# Fitting an antibody Fv to a DUF433 protein

The binder covers a patch of loops and helices on a bacterial DUF433 domain-containing protein. Lysines and arginines line the loops, beside a hydrophobic area bordered by acidic side chains.

Target sequence: MDYSKIITIEPGKRSGKPTIRGTRMTVTDVLEYLAGGMSEEEILADFPDLTADDIKACLAFAADRERKLATIPEHETAI

Starting antibody Fv: VH: QITLKESGPTLVKPTQTLTLTCTFSGFSLDKVGVDASWIRQPPGKALEWLALIDHDDEKSNNPSLKSRLTVTKDTSKNQVVLTMTNMDPVDTATYYCARVSIFGAFAYWGQGTLVTVSS VL: DIQMTQSPSSLSTSVGDRVTITCRASQGNSNNAAWYQQKPGKAPKLLIYEASKLQSGVASRFSGSGSGTDFTFTISSLQPEDVATYFCQQYYGDPFTFGQGTKLEIK

Predicted complex (target, then binder):
């Protein structure tokens, strides 16, 4: 999924953490709700202005960040 | 239905520390993190934002007051607590707690509690 | 800090009239503005969020518009129960700030 239309980083909002566009909900907030045992449906019921695509975008952002972390530190030191 | 109620002293002497408690009903802090805020209003004056505590316990304080303010959660009591040090008569105001929407607006407010600071 | 300059400071008009209140932000806020109604001795009530979205349970005569720096709040047909003070708020950045209020009265 292309999360770039949903996940933004804005200076001065949530200390520059990645958030769902137009909200103060961070990617980390959503991941912690899921890890704490909330289903996607429960999150959407508690936050009805969110959509299923917003939650999927948080997951896609996190997956992309994890993939890049596994490779970027080695690249920085290999020069 | 989510409701909020402020509690604490209504009269405080200058230099004392104010502690106010916001008790949430109809929603559990243990189940889902709650973004909460404290706002005050001096009699006949505009609203002033004081502090906010996010789901992950990230805190933001109004910079004009930040050295005096502490906000904490007590999830076992379903409460958010404001502590404000070195009270002065100019701090006389109605103090509100509010739940912050995911956008940043204040959709749910407590009734407010008037705190008078005088000798 | 983003300053919210609200006008007018007071307004007196008749039942059934259209009411318009404005807020200007010192910096661009996107659509991150809200409008509140406050009656004497009561907590503020959220009417409008995201500049133009009507809060659940709020009468449709209330509306909002604008983005960036200029925001407008409108009551399409003033009712007696709308006598109150109205505040705008920005939540684009910390610290969150409010306009100074508009006291609305009926002639």
């Amino acid at each position: 999924m292309d999360y770039s239309k949903i996940i933004t980083i804005e200076p001065g909002k949530r200390s520059g953490k990645p958030t769902i566009r137009g909200t103060r909900m961070t990617v980390t907030d959503v991941l912690e709700y899921l890890a704490g045992g909330m289903s996607e449906e429960e999150i959407l019921a508690d936050f009805p202005d969110l959509t299923a695509d917003d939650i999927k975008a948080c997951l896609a952002f996190a997956a992309d960040r994890e993939r890049k972390l596994a490779t970027i530190p080695e690249h920085e030191t290999a020069i | 239905q989510i409701t909020l109620k402020e509690s604490g002293p209504t009269l405080v002497k200058p230099t004392q520390t104010l502690t106010l408690t916001c008790t949430f009903s109809g929603f559990s802090l243990d189940k889902v993190g709650v973004d909460a805020s404290w706002i005050r209003q001096p009699p006949g004056k505009a609203l002033e934002w004081l502090a906010l505590i996010d789901h992950d316990d990230e805190k933001s304080n109004n910079p004009s007051l930040k050295s005096r303010l502490t906000v904490t959660k007590d999830t076992s009591k379903n409460q958010v607590v404001l502590t404000m040090t070195n009270m002065d008569p100019v701090d006389t105001a109605t103090y509100y707690c509010a739940r912050v929407s995911i956008f940043g607006a204040f959709a749910y407010w407590g009734q407010g509690t008037l705190v008078t600071v005088s000798s | 800090d983003i300053q919210m300059t609200q006008s007018p400071s007071s307004l007196s008009t008749s039942v059934g009239d259209r009411v318009t209140i404005t807020c200007r932000a010192s910096q661009g806020n996107s659509n991150n503005a809200a409008w509140y109604q406050q009656k004497p001795g009561k907590a503020p009530k959220l009417l409008i969020y995201e500049a133009s979205k009507l809060q659940s349970g709020v009468a449709s005569r209330f509306s909002g518009s604008g983005s960036g720096t200029d925001f407008t709040f409108t009551i399409s047909s003033l009712q007696p129960e709308d006598v109150a003070t109205y505040f705008c708020q920005q939540y684009y950045g910390d610290p969150f700030t409010f306009g100074q209020g508009t006291k609305l009265e009926i002639k």

Numbering runs sequentially along each chain. Initially, heavy-chain Asp54, Asp56 and Glu58 face the target's basic residues, while heavy-chain Val32, Ile102 and Phe103 provide packing. All structures and outcomes are computed, not measured: each effect comes from comparing modelled interfaces. Each step mutates the template, meaning the best design so far.

## Step 1

What happens on mutating heavy-chain glycine 33 to tyrosine, isoleucine 102 to glutamine and phenylalanine 103 to tyrosine?

Result: The variant ranks lower and cannot be placed reliably. In the template, heavy-chain Gly33 grazes target Tyr33, Ile102 rests against target Thr23, Phe47 and Leu50, and Phe103 meets target Thr23 and Asp49. Glutamine may be too polar here, but no mutation is isolated.

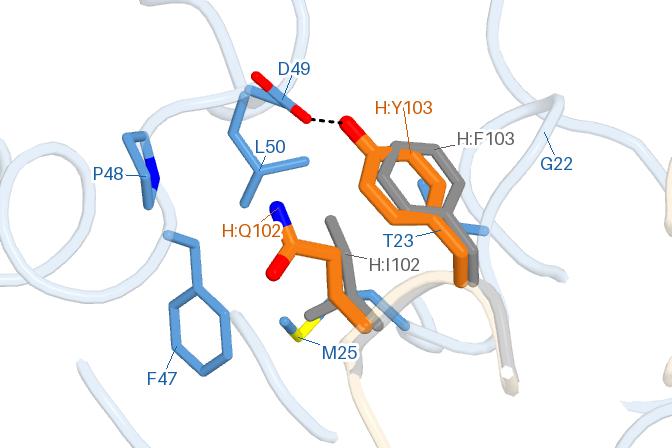
Heavy-chain isoleucine 102 to glutamine and phenylalanine 103 to tyrosine (old gray, new orange), with target Thr23, Phe47, Asp49 and Leu50 (blue). The close-ups each come from a single predicted structure, whose polar contacts are dashed; only those that persist from model to model count as bonds in the text.

## Step 2

How do heavy-chain histidine 55 to tyrosine and glutamate 58 to tryptophan fare?

Result: They come out behind in the prediction, with uncertain placement. Histidine lies against target Asp29 and Tyr33, while glutamate pairs with target Arg14 and Lys17 and hydrogen-bonds to Ser15. Added bulk or lost charge could be responsible.

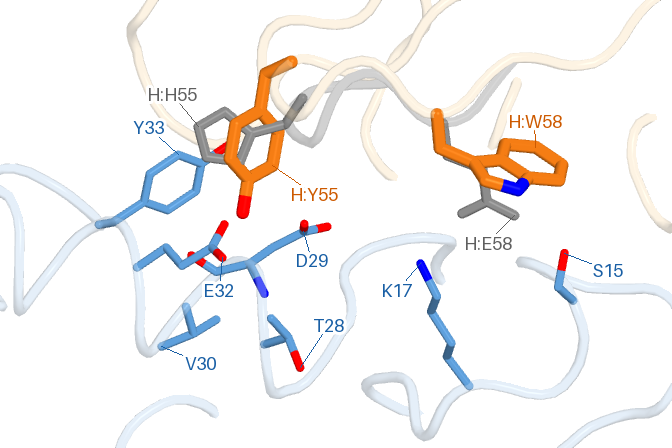
Heavy-chain histidine 55 to tyrosine and glutamate 58 to tryptophan, overlaid on the earlier pose, with target Ser15, Lys17, Asp29 and Tyr33.

## Step 3

What does light-chain phenylalanine 96 to tyrosine do?

Result: It ranks about level, so the template stays. A hydrogen bond replaces packing against target Arg24, while heavy-chain Glu58 loses its salt bridge to target Arg14.

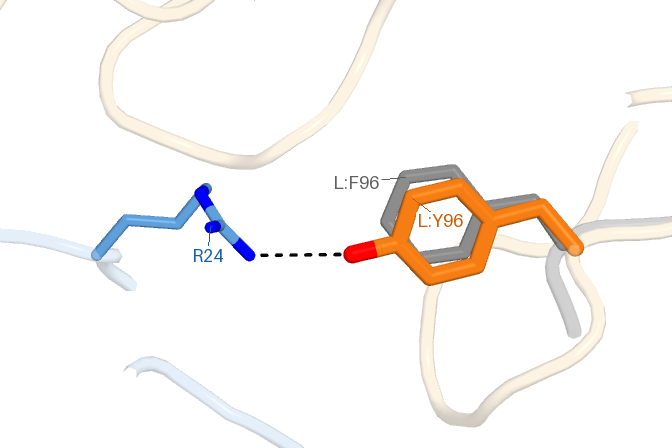
Light-chain phenylalanine 96 to tyrosine beside target Arg24, with the old binder overlaid on the new pose.

## Step 4

And light-chain phenylalanine 96 to tryptophan?

Result: Predicted affinity is essentially unchanged, and phenylalanine remains. Either ring leans on target Arg24. Heavy-chain Val32 gains a backbone hydrogen bond to target Tyr33, perhaps offsetting the lost bridge between heavy-chain Glu58 and target Arg14.

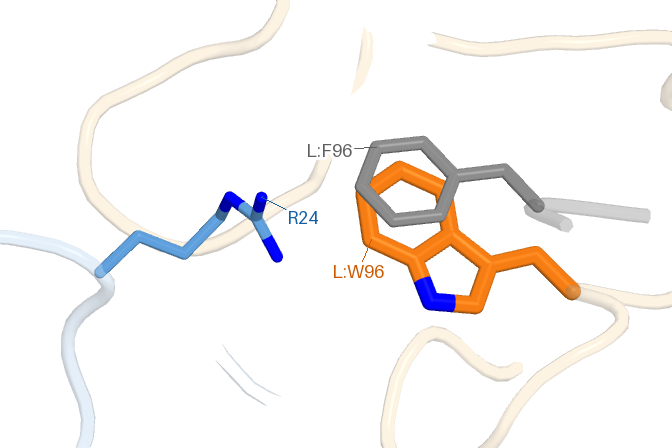
Light-chain phenylalanine 96 to tryptophan beside target Arg24.

## Step 5

What follows from light-chain glycine 93 to asparagine?

Result: The prediction is roughly a tie, leaving the template in place. Glycine has no stable contact, and asparagine only brushes target Gly12.

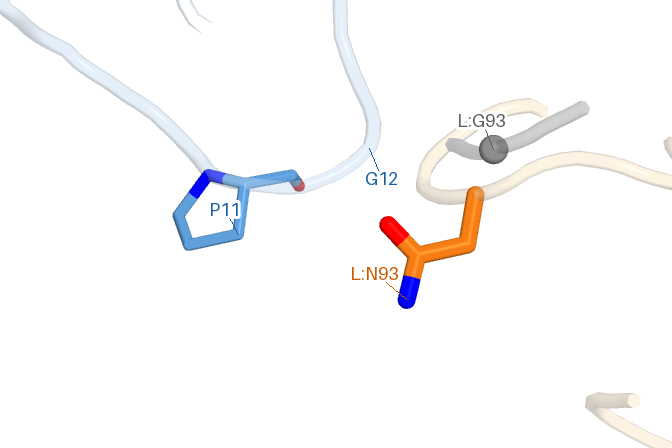
Light-chain glycine 93 to asparagine, with target Pro11 and Gly12.

## Step 6

How does heavy-chain phenylalanine 103 to lysine fare?

Result: It is expected to reduce affinity, and no dependable binding arrangement emerges. The ring's packing against target Thr23 and Asp49 apparently matters more than a possible charge pair with that aspartate.

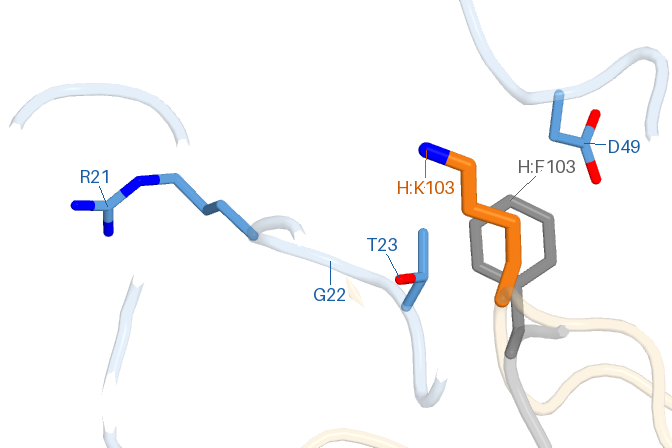
Heavy-chain phenylalanine 103 to lysine, with target Thr23 and Asp49.

## Step 7

What if heavy-chain glycine 33 to leucine joins light-chain tyrosine 49 to phenylalanine and glutamate 50 to arginine?

Result: The combination ranks lower, its position on the target unresolved. The original residues merely skim target Tyr33, Asp49 and Gly22, respectively, so their contacts do not explain the drop.

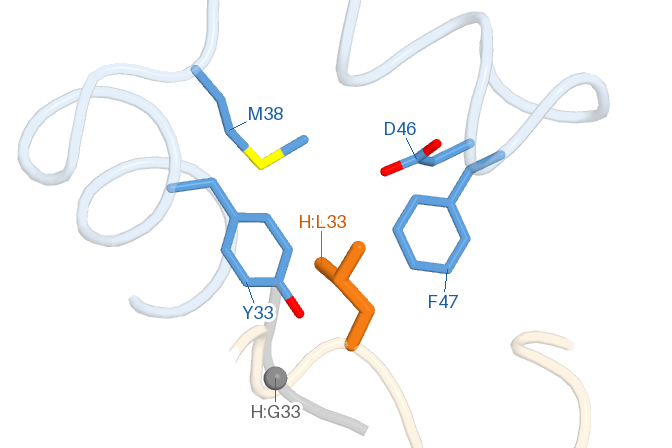
Heavy-chain glycine 33 to leucine, with target Tyr33, Met38, Asp46 and Phe47.

## Step 8

What comes of heavy-chain aspartate 30 to serine and valine 32 to isoleucine, plus light-chain asparagine 31 to lysine?

Result: This design ranks higher and becomes the template. Valine contacts target Tyr33, Met38 and Phe47, whereas isoleucine contacts Asp46 and Phe47. The other positions make no lasting contact before or after. The larger side chain may fit better, but credit belongs to the group.

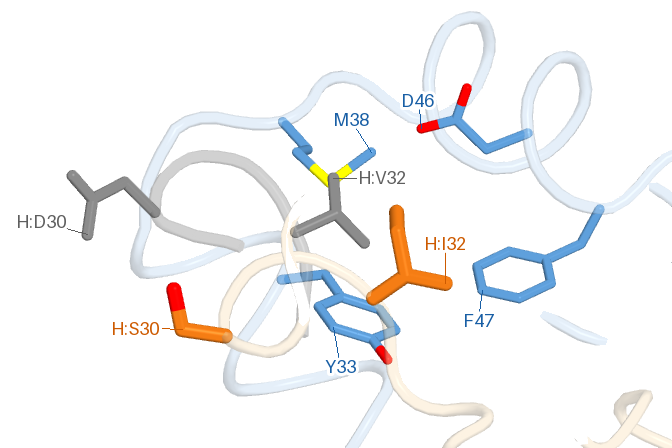
Heavy-chain valine 32 to isoleucine and aspartate 30 to serine, with target Tyr33, Met38, Asp46 and Phe47.

## Step 9

How about heavy-chain glycine 33 to arginine, with light-chain tyrosine 49 to aspartate and phenylalanine 96 to arginine?

Result: Together they are expected to reduce affinity. Heavy-chain position 33 keeps the template's backbone hydrogen bond to target Tyr33. Light-chain position 49 loses its hydrogen bond and packing with target Asp49, and light-chain Arg96 sits near target Arg24, probably repelling it. Heavy-chain Glu58 also loses contacts with target Arg14 and Ser15.

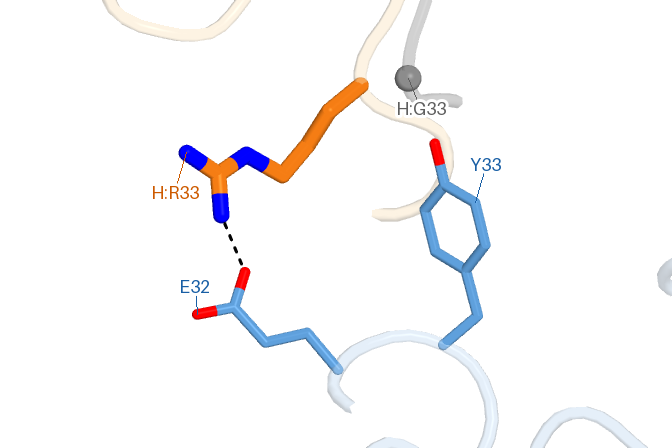
Heavy-chain glycine 33 to arginine, with target Glu32 and Tyr33.

## Step 10

What do heavy-chain alanine 107 to glutamate and light-chain tyrosine 92 to asparagine do?

Result: The pair comes out ahead in the prediction and is carried forward. Neither position consistently touches the target before or after, leaving the gain unexplained.

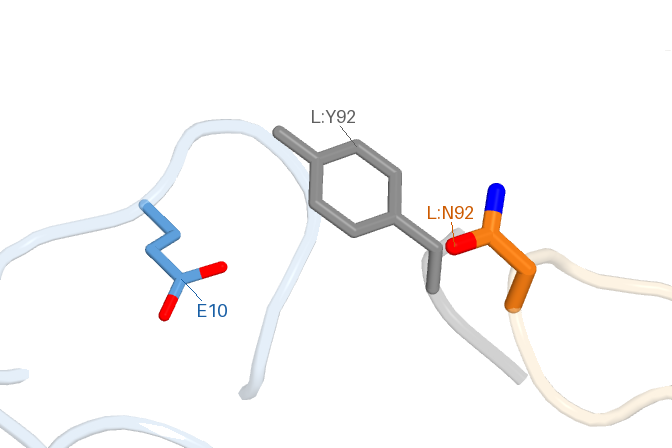
Light-chain tyrosine 92 to asparagine, with target Glu10.

## Step 11

What is the effect of light-chain proline 95 to isoleucine?

Result: It is expected to enhance affinity greatly and joins the template. Neither residue holds a target contact, so replacing rigid proline may act indirectly through loop shape. Heavy-chain Ile32 leaves target Met38 for Asp29 and Glu32, gaining a backbone hydrogen bond to target Tyr33 as heavy-chain Gly33 loses its own. Heavy-chain Asp54 stops packing against target Arg14.

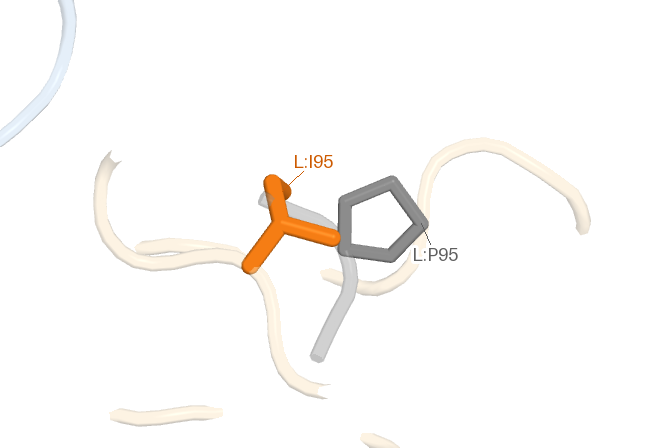
Light-chain proline 95 to isoleucine, with the old binder overlaid on the new pose and no target residue close enough to draw.

## Step 12

Where does light-chain tyrosine 91 to phenylalanine place?

Result: It ranks lower. Tyrosine presses against target Lys13 and Arg24 and hydrogen-bonds to the latter, while phenylalanine hardly reaches either. Polar links elsewhere to target Arg14, Gly22 and Asp49 disappear, although a backbone bond to Gly12 forms. The hydroxyl seems to steady the wider interface.

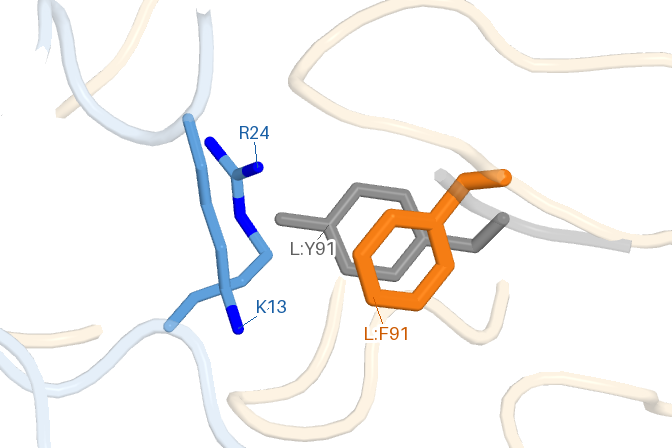
Light-chain tyrosine 91 to phenylalanine, with target Lys13 and Arg24.

## Step 13

What happens with heavy-chain leucine 52 to asparagine and phenylalanine 103 to tyrosine?

Result: The design comes out far behind in the prediction. Heavy-chain position 52 still grazes target Arg24, and the new tyrosine still meets target Thr23 and Asp49. Heavy-chain Glu58 loses packing against target Ser15, which hardly explains so large a fall. Neither mutation can be blamed alone.

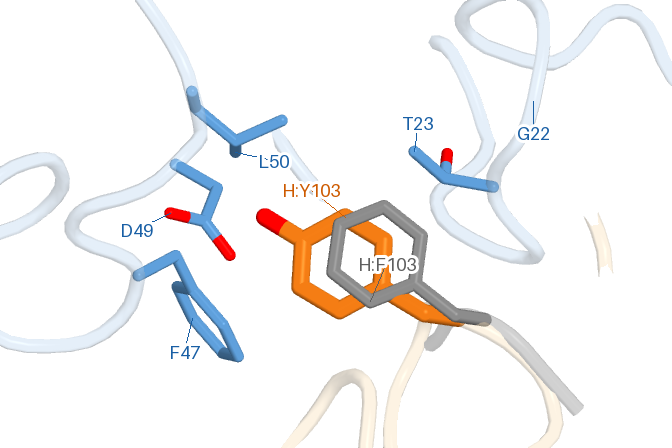
Heavy-chain phenylalanine 103 to tyrosine, with target Thr23, Phe47, Asp49 and Leu50.

## Step 14

How does heavy-chain glutamate 58 to aspartate compare?

Result: It ranks about the same and is not adopted. The shorter acid keeps the hydrogen bond and packing with target Ser15 and adds a salt bridge to target Lys17, while heavy-chain Asp54 regains packing against target Arg14. Extra contacts need not improve a design.

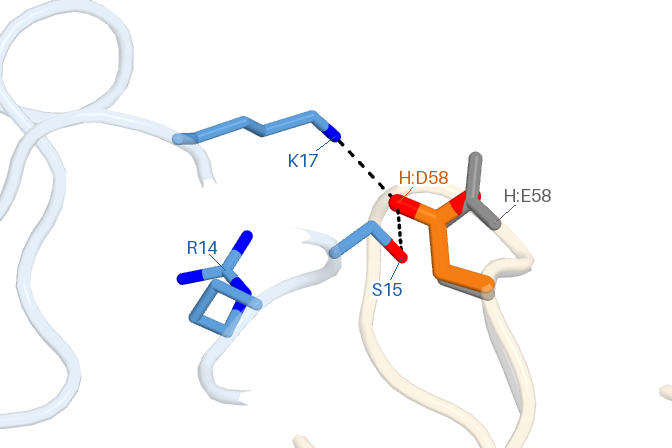
Heavy-chain glutamate 58 to aspartate, with target Arg14, Ser15 and Lys17.

## Step 15

What about light-chain glycine 93 to serine and aspartate 94 to glutamate?

Result: These mutations are expected to reduce affinity. Serine loses glycine's faint contact with target Pro11 through Lys13. Glutamate keeps the salt bridge to target Arg24 and packing against Lys13, and reaches Gly12, but lacks aspartate's hydrogen bond to the target Arg14 backbone. Hydrogen bonds elsewhere to target Arg14 and Gly22 also vanish, suggesting a disturbed fit.

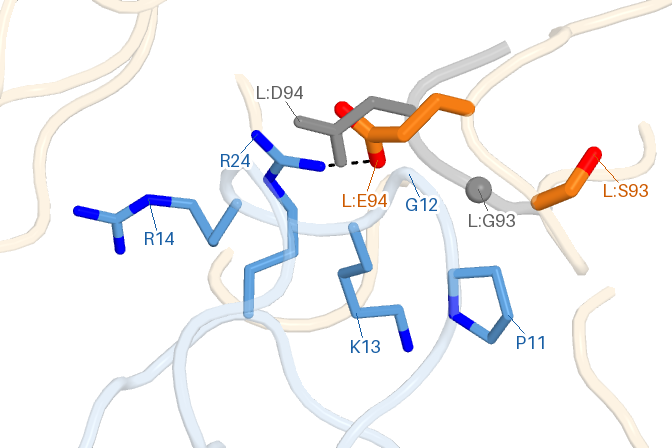
Light-chain glycine 93 to serine and aspartate 94 to glutamate, with target Gly12, Lys13, Arg14 and Arg24.

## What this target wants

The best design is the template from step 11, which ranks far higher than the start and has a confidently predicted interface. It carries heavy-chain Ser30, Ile32 and Glu107 with light-chain Lys31, Asn92 and Ile95.

Final sequence: VH: QITLKESGPTLVKPTQTLTLTCTFSGFSLSKIGVDASWIRQPPGKALEWLALIDHDDEKSNNPSLKSRLTVTKDTSKNQVVLTMTNMDPVDTATYYCARVSIFGAFEYWGQGTLVTVSS VL: DIQMTQSPSSLSTSVGDRVTITCRASQGNSKNAAWYQQKPGKAPKLLIYEASKLQSGVASRFSGSGSGTDFTFTISSLQPEDVATYFCQQYNGDIFTFGQGTKLEIK

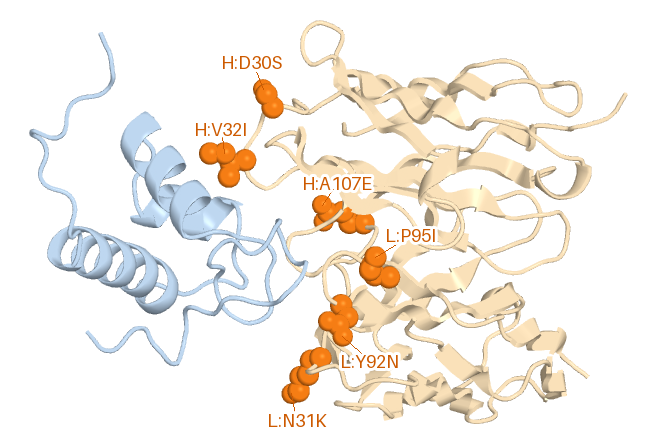
The final complex, with the target pale blue, the binder pale orange and mutated side chains as orange spheres.

The predictions favor hydrophobic packing from heavy-chain Ile32 against target Tyr33, heavy-chain Ile102 against target Phe47 and Leu50, and heavy-chain Phe103 against target Thr23 and Asp49. Acids at heavy-chain 35, 54, 56 and 58 and light-chain 94 complement the basic loops, with heavy-chain His55 hydrogen-bonding nearby. Light-chain Tyr91 supplies a hydroxyl for target Arg24, and light-chain Tyr49 and Lys53 engage target Asp49. Isoleucine is strongly favored over proline at light-chain 95, despite lacking a stable contact.

Either acid is tolerated at heavy-chain 58, as are the aromatics tried at light-chain 96. The predictions disfavor lysine at heavy-chain 103 and phenylalanine at light-chain 91. With less certainty, because the mutations come in groups, they also disfavor more polar residues at heavy-chain 52, 102 and 103, large aromatics at heavy-chain 55 and 58, a longer acid at light-chain 94, and positive charge beside target Arg24.